# Changing a nanobody against a Parcubacteria serine hydrolase family protein

Target, a serine hydrolase family protein from the Parcubacteria group: MKKRVFIIHGWGGSPEGGCLPWLKSKLEKNNFEVIAPQMPNTEEPKIREWVPHLSKLVGSVDENTFFVGHSIGCQAIMRYLEKTGGKTGGALYLAGWFVLENLPEEEIEIAREWTETPIDLEKVKDATKNHVLIISDNDPFGGFEKNKEMFSRLGAKIIILPGAEHIEDRQLPVALEEILRIAH

Starting nanobody, numbered sequentially along the chain: EVQLVESGGGLVQPGGSLRLSCAASGFTLSSRYAIGWVRRAPGKGEELVARILLFNGNTYYADSVKGRFTISADISKNTAYLQMNSLRVEDTAVYYCARYHAFGFVDNGNAIWGQGTLVTVSS

The two are predicted to dock like this:
Amino acid sequence: MKKRVFIIHGWGGSPEGGCLPWLKSKLEKNNFEVIAPQMPNTEEPKIREWVPHLSKLVGSVDENTFFVGHSIGCQAIMRYLEKTGGKTGGALYLAGWFVLENLPEEEIEIAREWTETPIDLEKVKDATKNHVLIISDNDPFGGFEKNKEMFSRLGAKIIILPGAEHIEDRQLPVALEEILRIAH
Amino acid sequence: EVQLVESGGGLVQPGGSLRLSCAASGFTLSSRYAIGWVRRAPGKGEELVARILLFNGNTYYADSVKGRFTISADISKNTAYLQMNSLRVEDTAVYYCARYHAFGFVDNGNAIWGQGTLVTVSS
Repeated sequence: MKKRVFIIHGWGGSPEGGCLPWLKSKLEKNNFEVIAPQMPNTEEPKIREWVPHLSKLVGSVDENTFFVGHSIGCQAIMRYLEKTGGKTGGALYLAGWFVLENLPEEEIEIAREWTETPIDLEKVKDATKNHVLIISDNDPFGGFEKNKEMFSRLGAKIIILPGAEHIEDRQLPVALEEILRIAH
Repeated sequence: EVQLVESGGGLVQPGGSLRLSCAASGFTLSSRYAIGWVRRAPGKGEELVARILLFNGNTYYADSVKGRFTISADISKNTAYLQMNSLRVEDTAVYYCARYHAFGFVDNGNAIWGQGTLVTVSS
């Protein structure tokens, strides 16, 4: 049975940025179906647009369905998992967050929707046992300790990449290794 | 209308210096953006050389240029700069500046790109 991975890009982004196309290629070579959509209104992301868009693309969810998110894409995945009522195979969060501490002025109001609308962590935990956070210790948008704590409450395995900024590398072998591990 | 214009490229000997400028016109550099310098050398792909986040001044440099290149921005002049010192033959490339969302990546397809300026390091 073929496993599928949804890769959800970040704020102001696209499926073609950072390590995402590299990861897609590697996963396809490992016999995954990979869906990496362009999310709507990427410079002013909204929960009411991103979460339903993801839900429509996923359709019926099962334990052969996996997720990879970058930054706000992680938020969209967690909110989808909170609402799905089904079981998934796991989720990998690249530069995931619940709080942001350093923001451009123009982004504060947009971010407030995502930082202040609650996520029910118990429902996210119920969707899968396999949560992995990859986070840098020097993310320019802040929140390292608080976000690490929140993902610990989610039950995530936490991997710290020193000096990785907002997880900006064009290749990320540890991400591939972790997806393959949780999908084994 | 909306554009970035690079200048300051040219021919320089190894060990020399150049300062590249990236002037924005038709829009104002604002805190929500990053400015990056990307180079393309013959036979090589694109390399993000340096970027600066305008809201807090945070910088990133590729390992290949750390200690030799310095990125800066002067929002009041609507211009970003790349100071290139101790130049090597391997730095020969077309250098492009790009403006993109601070949370994003330069290769997202949403960036505004300049036309490029050629830097040739040769004896």

Every structure and binding outcome here is a computed prediction, not a measurement.

1. The starting binder, the first baseline, received T59V in CDR2, and predicted binding stayed about the same. Threonine and valine both only grazed target E165, so replacing the hydroxyl with a methyl group probably mattered little to the interface. The change was not kept.

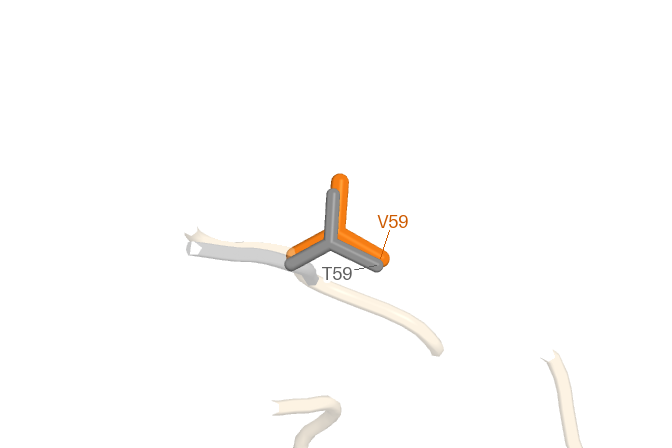
T59V, with the old side chain gray and the new one orange; target residues, blue in close-ups, are too distant to appear here. Here and below, any dashes link polar atoms that lie close in one sampled model; the discussion ignores those that don't recur across predictions.

2. The modelled grip of the S31G+L53Y variant tightened. In CDR2, leucine had rested on target P140, while tyrosine also reached F141, plausibly because a broad ring suits that proline and phenylalanine surface. Position 31 in CDR1 remained peripheral. Binder Y60 gained contact with target E165, while binder N58 and N108 stopped packing against target P140 and G13, respectively. Neither change was tested alone, and both entered the baseline.

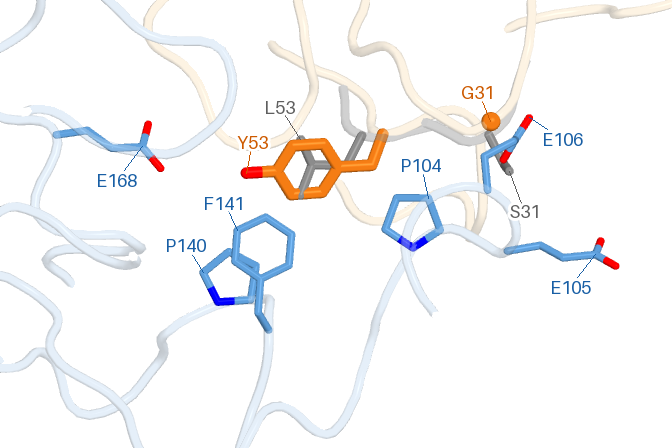
S31G+L53Y, with target P104, E105, E106, P140, F141 and E168.

3. The Y53D+F103Y variant's predicted affinity sank far below the baseline. Binder Y53 had covered target P140 and F141, and F103 in CDR3 had nestled among target W11, L103, P104, E107 and F141. The variant could not be placed reliably. Adding a charge and a hydroxyl to these largely nonpolar surroundings may have been costly, and the pair was discarded.

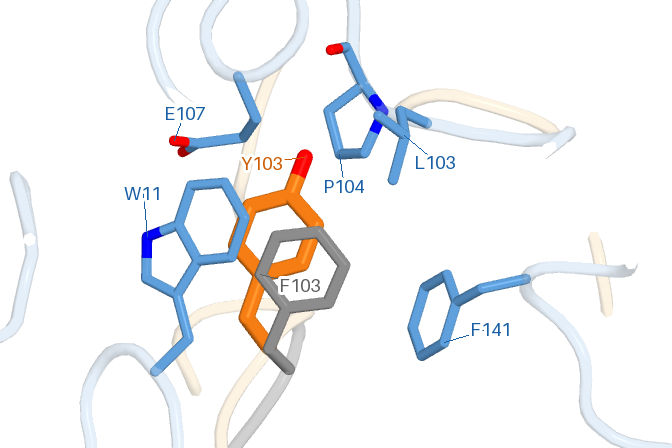
F103Y laid onto the earlier design's pose, with target W11, L103, P104, E107 and F141.

4. Introduced into the binder, F55Y+F105D severely compromised computed affinity. F55 in CDR2 had lain along target N102, L103, P104 and F141, and F105 in CDR3 against target G17, G18, H70 and E168. No dependable complex emerged. Aspartate would remove a ring and put negative charge near target E168, a plausible penalty, although F55Y may have contributed. Neither was kept.

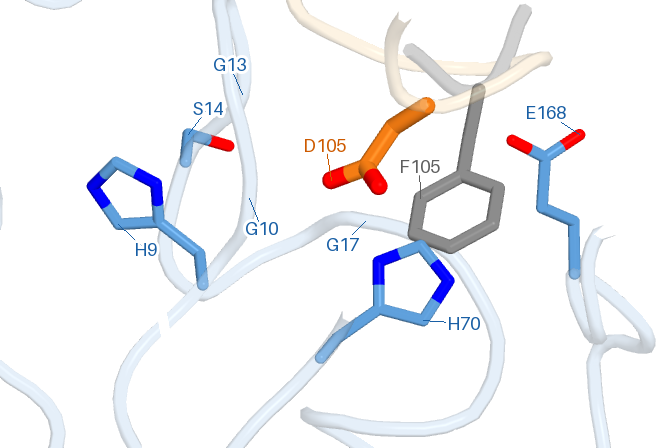
F105D, with target residues including G13, S14, G17, H70 and E168.

5. In the Y53W+D107S variant, predicted recognition of the target was far poorer than in the baseline. D107 in CDR3 had touched target G17, hydrogen-bonded to the G18 backbone and formed a salt bridge with R170. Serine cannot supply that charge, and tryptophan may have been too bulky beside target P140 and F141. With no trustworthy binding geometry, the cause remained open, and the baseline stood.

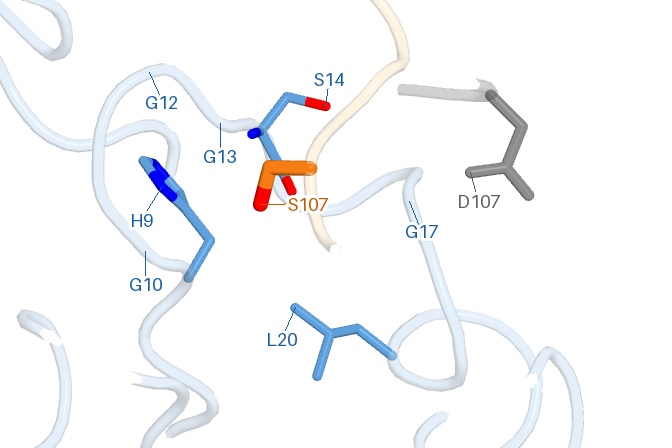
D107S laid onto the earlier design's pose, with target residues including G12, G13, S14 and G17.

6. With N108D present, the binder's hold was predicted to tighten. This CDR3 asparagine had made backbone hydrogen bonds with target G12 and S14. Aspartate settled against target G13 and S14, bonding to both the backbone and side chain of S14. A carboxylate probably suits the hydrogen-bond donors of this loop. Binder G109 also gained a backbone bond to target S14, and binder Y33 a hydrogen bond to target E43. N108D joined the baseline.

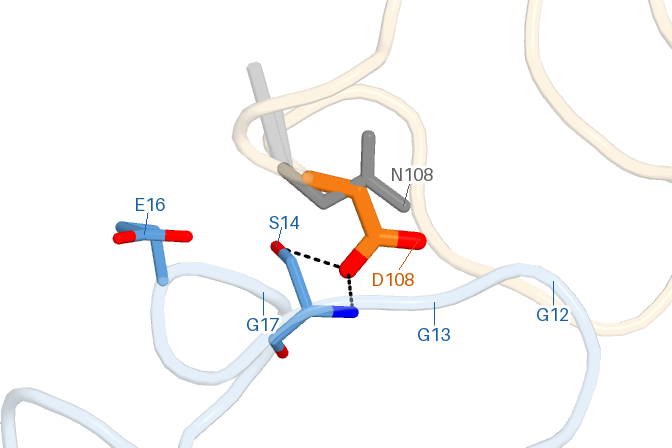
N108D, with target G12, G13, S14, E16 and G17.

7. The binder next received S30H+D108N, and predicted binding declined. In CDR1, histidine hydrogen-bonded to target E106, which serine had only brushed. However, N108 returned to its earlier contacts, and the bonds from binder Y33 and G109 disappeared. Undoing the previous gain was the likeliest cause, and the pair was dropped.

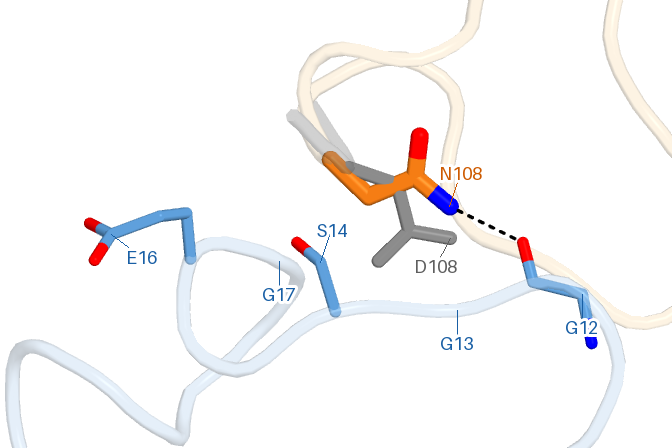
D108N, with target G12, G13, S14, E16 and G17.

8. The modelled grip of the R32Y variant loosened sharply. This CDR1 arginine had hydrogen-bonded to the backbone of target E43 and formed a salt bridge with E107 on a target helix. With tyrosine, no reliable complex was found. This acidic patch appeared to need a long, positively charged side chain, so R32 stayed.

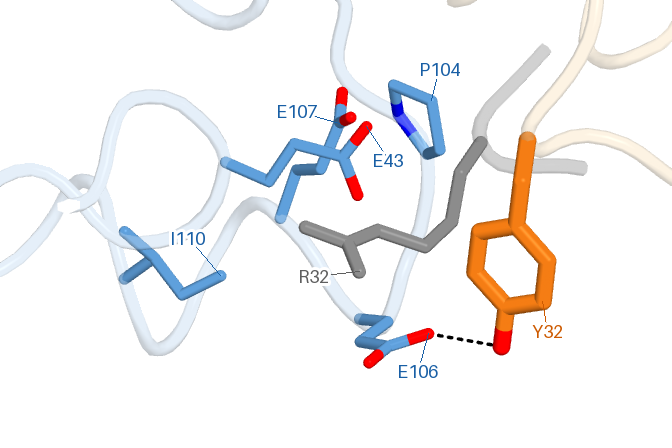
R32Y, with target E43, P104, E106, E107 and I110.

9. The F103L+D108N variant's expected affinity fell far below the baseline. Leucine retained contact with target W11, L103, P104 and F141 but not E107, and the bonds from binder Y33 and G109 vanished again. The drop exceeded that of variant 7, which shared D108N, suggesting that leucine filled this site less well than phenylalanine. Both changes were rejected.

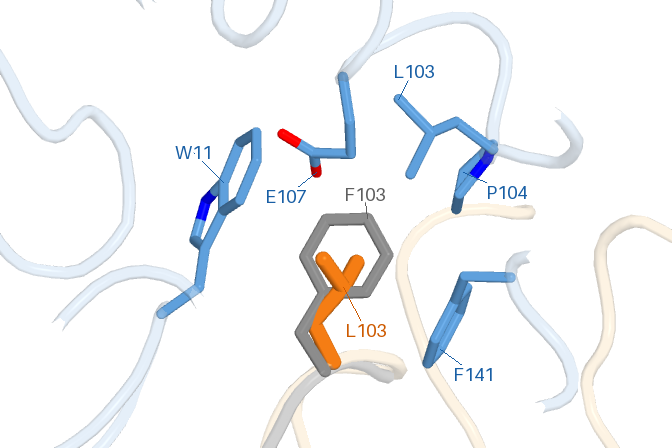
F103L, with target W11, L103, P104, E107 and F141.

10. Introducing S30T left computed affinity essentially conserved. Threonine formed a hydrogen bond with target E106, which serine had scarcely reached, while binder Y33 lost its bond to target E43. These effects may have cancelled, or both may have been minor. The baseline retained S30.

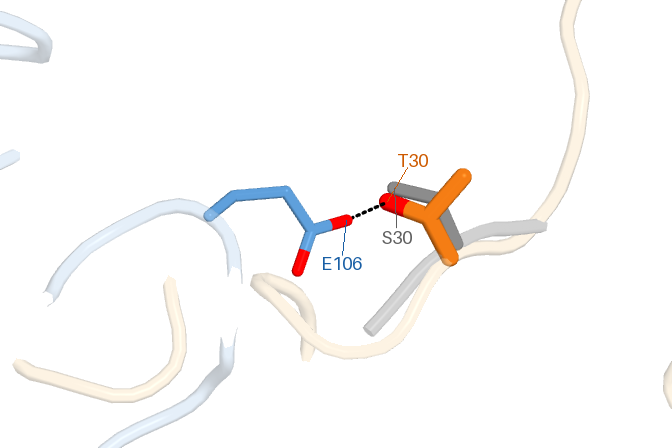
S30T, with target E106.

11. In the N58Y+A102I variant, predicted recognition improved over the baseline. In CDR2, N58 had lacked a stable partner, whereas tyrosine lay against target P140 and E165 and hydrogen-bonded to the latter. In CDR3, alanine had merely skimmed target F141, whereas isoleucine pressed against both P104 and F141. Binder R51 gained a salt bridge with target E168, although binder F103 gave up target P104 and E107. The larger side chains probably filled unused space, and they were carried forward together, their separate contributions unknown.

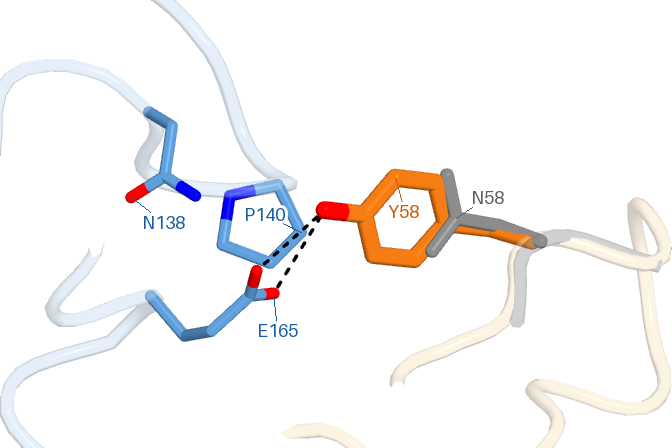
N58Y, with target N138, P140 and E165.

12. With R32M+H101N present, the binder's hold was predicted to loosen greatly. Binder R32 had formed salt bridges with target E43, E106 and E107, while H101 in CDR3 had sat among target W11, G12, E43 and E107. The variant had no credible bound arrangement. Losing both the charge and the ring probably undermined binding around these glutamates, and neither change was kept.

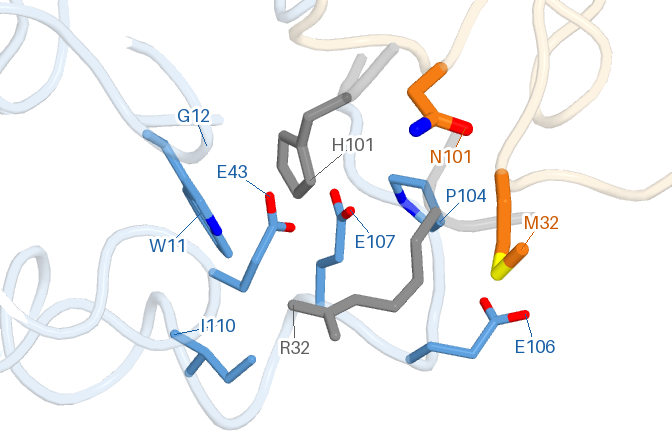
R32M+H101N, with target W11, G12, E43, P104, E106, E107 and I110.

13. H101N was then made alone, and predicted binding declined steeply. Histidine had hydrogen-bonded to target E107 and the W11 backbone while packing against both residues. Asparagine only touched target G12 and bonded to E43, and binder Y33 lost its hold on that glutamate. The smaller amide apparently could not replace a ring that both filled space and made hydrogen bonds. H101 stayed.

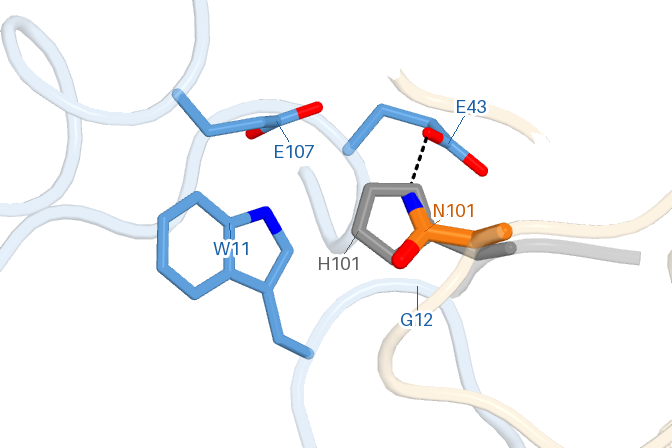
H101N, with target W11, G12, E43 and E107.

14. The modelled grip of the F55Y+I102R variant loosened. Arginine preserved isoleucine's contacts with target P104 and F141, adding a salt bridge to E107 and a bond to the N102 backbone. Meanwhile, packing was lost between binder position 55 and target N102, binder H101 and target E107, and binder F103 and target H166. The new polar contacts may not have repaid the cost of shedding water, but the contacts did not identify which change was responsible. Both were dropped.

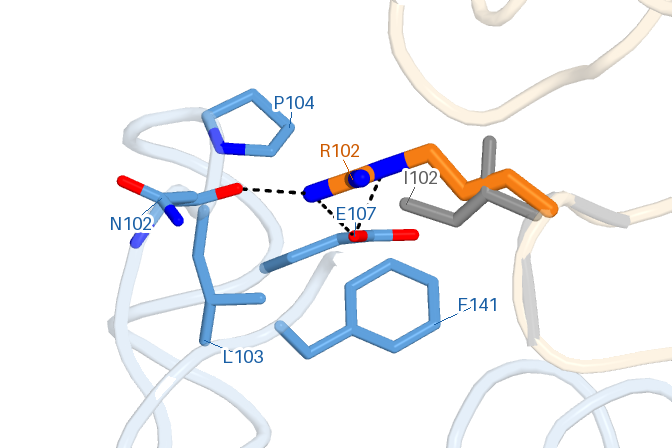
I102R, with target N102, L103, P104, E107 and F141.

15. The Y53F+G104A variant's predicted affinity stayed roughly level with the baseline. Phenylalanine covered target P140 and F141 as tyrosine had, suggesting that the ring mattered more than its hydroxyl. A104 in CDR3 made only glancing contact with target W11, G12 and G13. Binder D108 gained a bond to the target G17 backbone, while binder R32 lost its salt bridge to target E43. The baseline was retained.

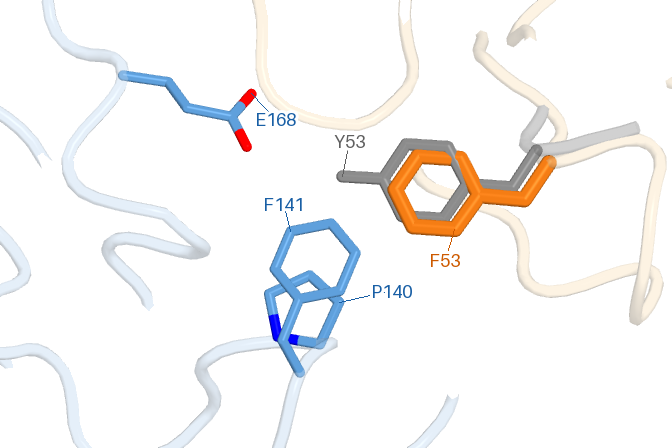
Y53F, with target P140, F141 and E168.

The best design was variant 11, which carried S31G+L53Y+N58Y+A102I+N108D and was predicted to bind far better than the start, with a confidently modelled interface.

Its sequence: EVQLVESGGGLVQPGGSLRLSCAASGFTLSGRYAIGWVRRAPGKGEELVARIYLFNGYTYYADSVKGRFTISADISKNTAYLQMNSLRVEDTAVYYCARYHIFGFVDDGNAIWGQGTLVTVSS

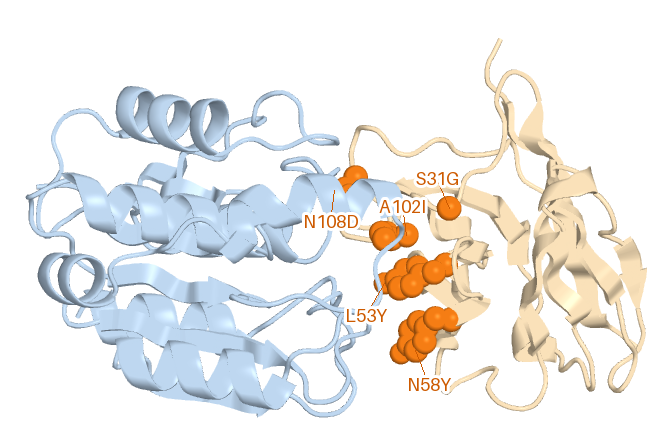
The whole final complex, with the target pale blue, the binder pale orange and side chains that differ from the start as orange spheres.

Against this target, the predictions favored rings and nonpolar bulk over the loops bearing W11, L103, P104, P140 and F141. On the binder, that meant tyrosine or phenylalanine at 53, phenylalanine at 55 and 103, tyrosine at 58 and isoleucine at 102. Binder F105 supplied another ring beside target G17, G18 and H70. Support for these choices came from contacts and paired changes.

Single changes gave clearer evidence for three polar binder positions: arginine at 32 facing target E43, E106 and E107, histidine at 101 beside target W11 and E107, and aspartate at 108 against target S14. The final model also paired binder R51 with target E165 and E168, and binder D107 and framework E46 with target R170.

The predictions disfavored losing the binder's charge at 32 or 108, or its ring at 101. Pairs containing Y53D, Y53W, F55Y, I102R, F103Y, F103L, F105D or D107S also fared poorly, though individual blame was uncertain. Conservative changes at peripheral binder positions 30 and 59 offered no predicted benefit, even when a new hydrogen bond appeared.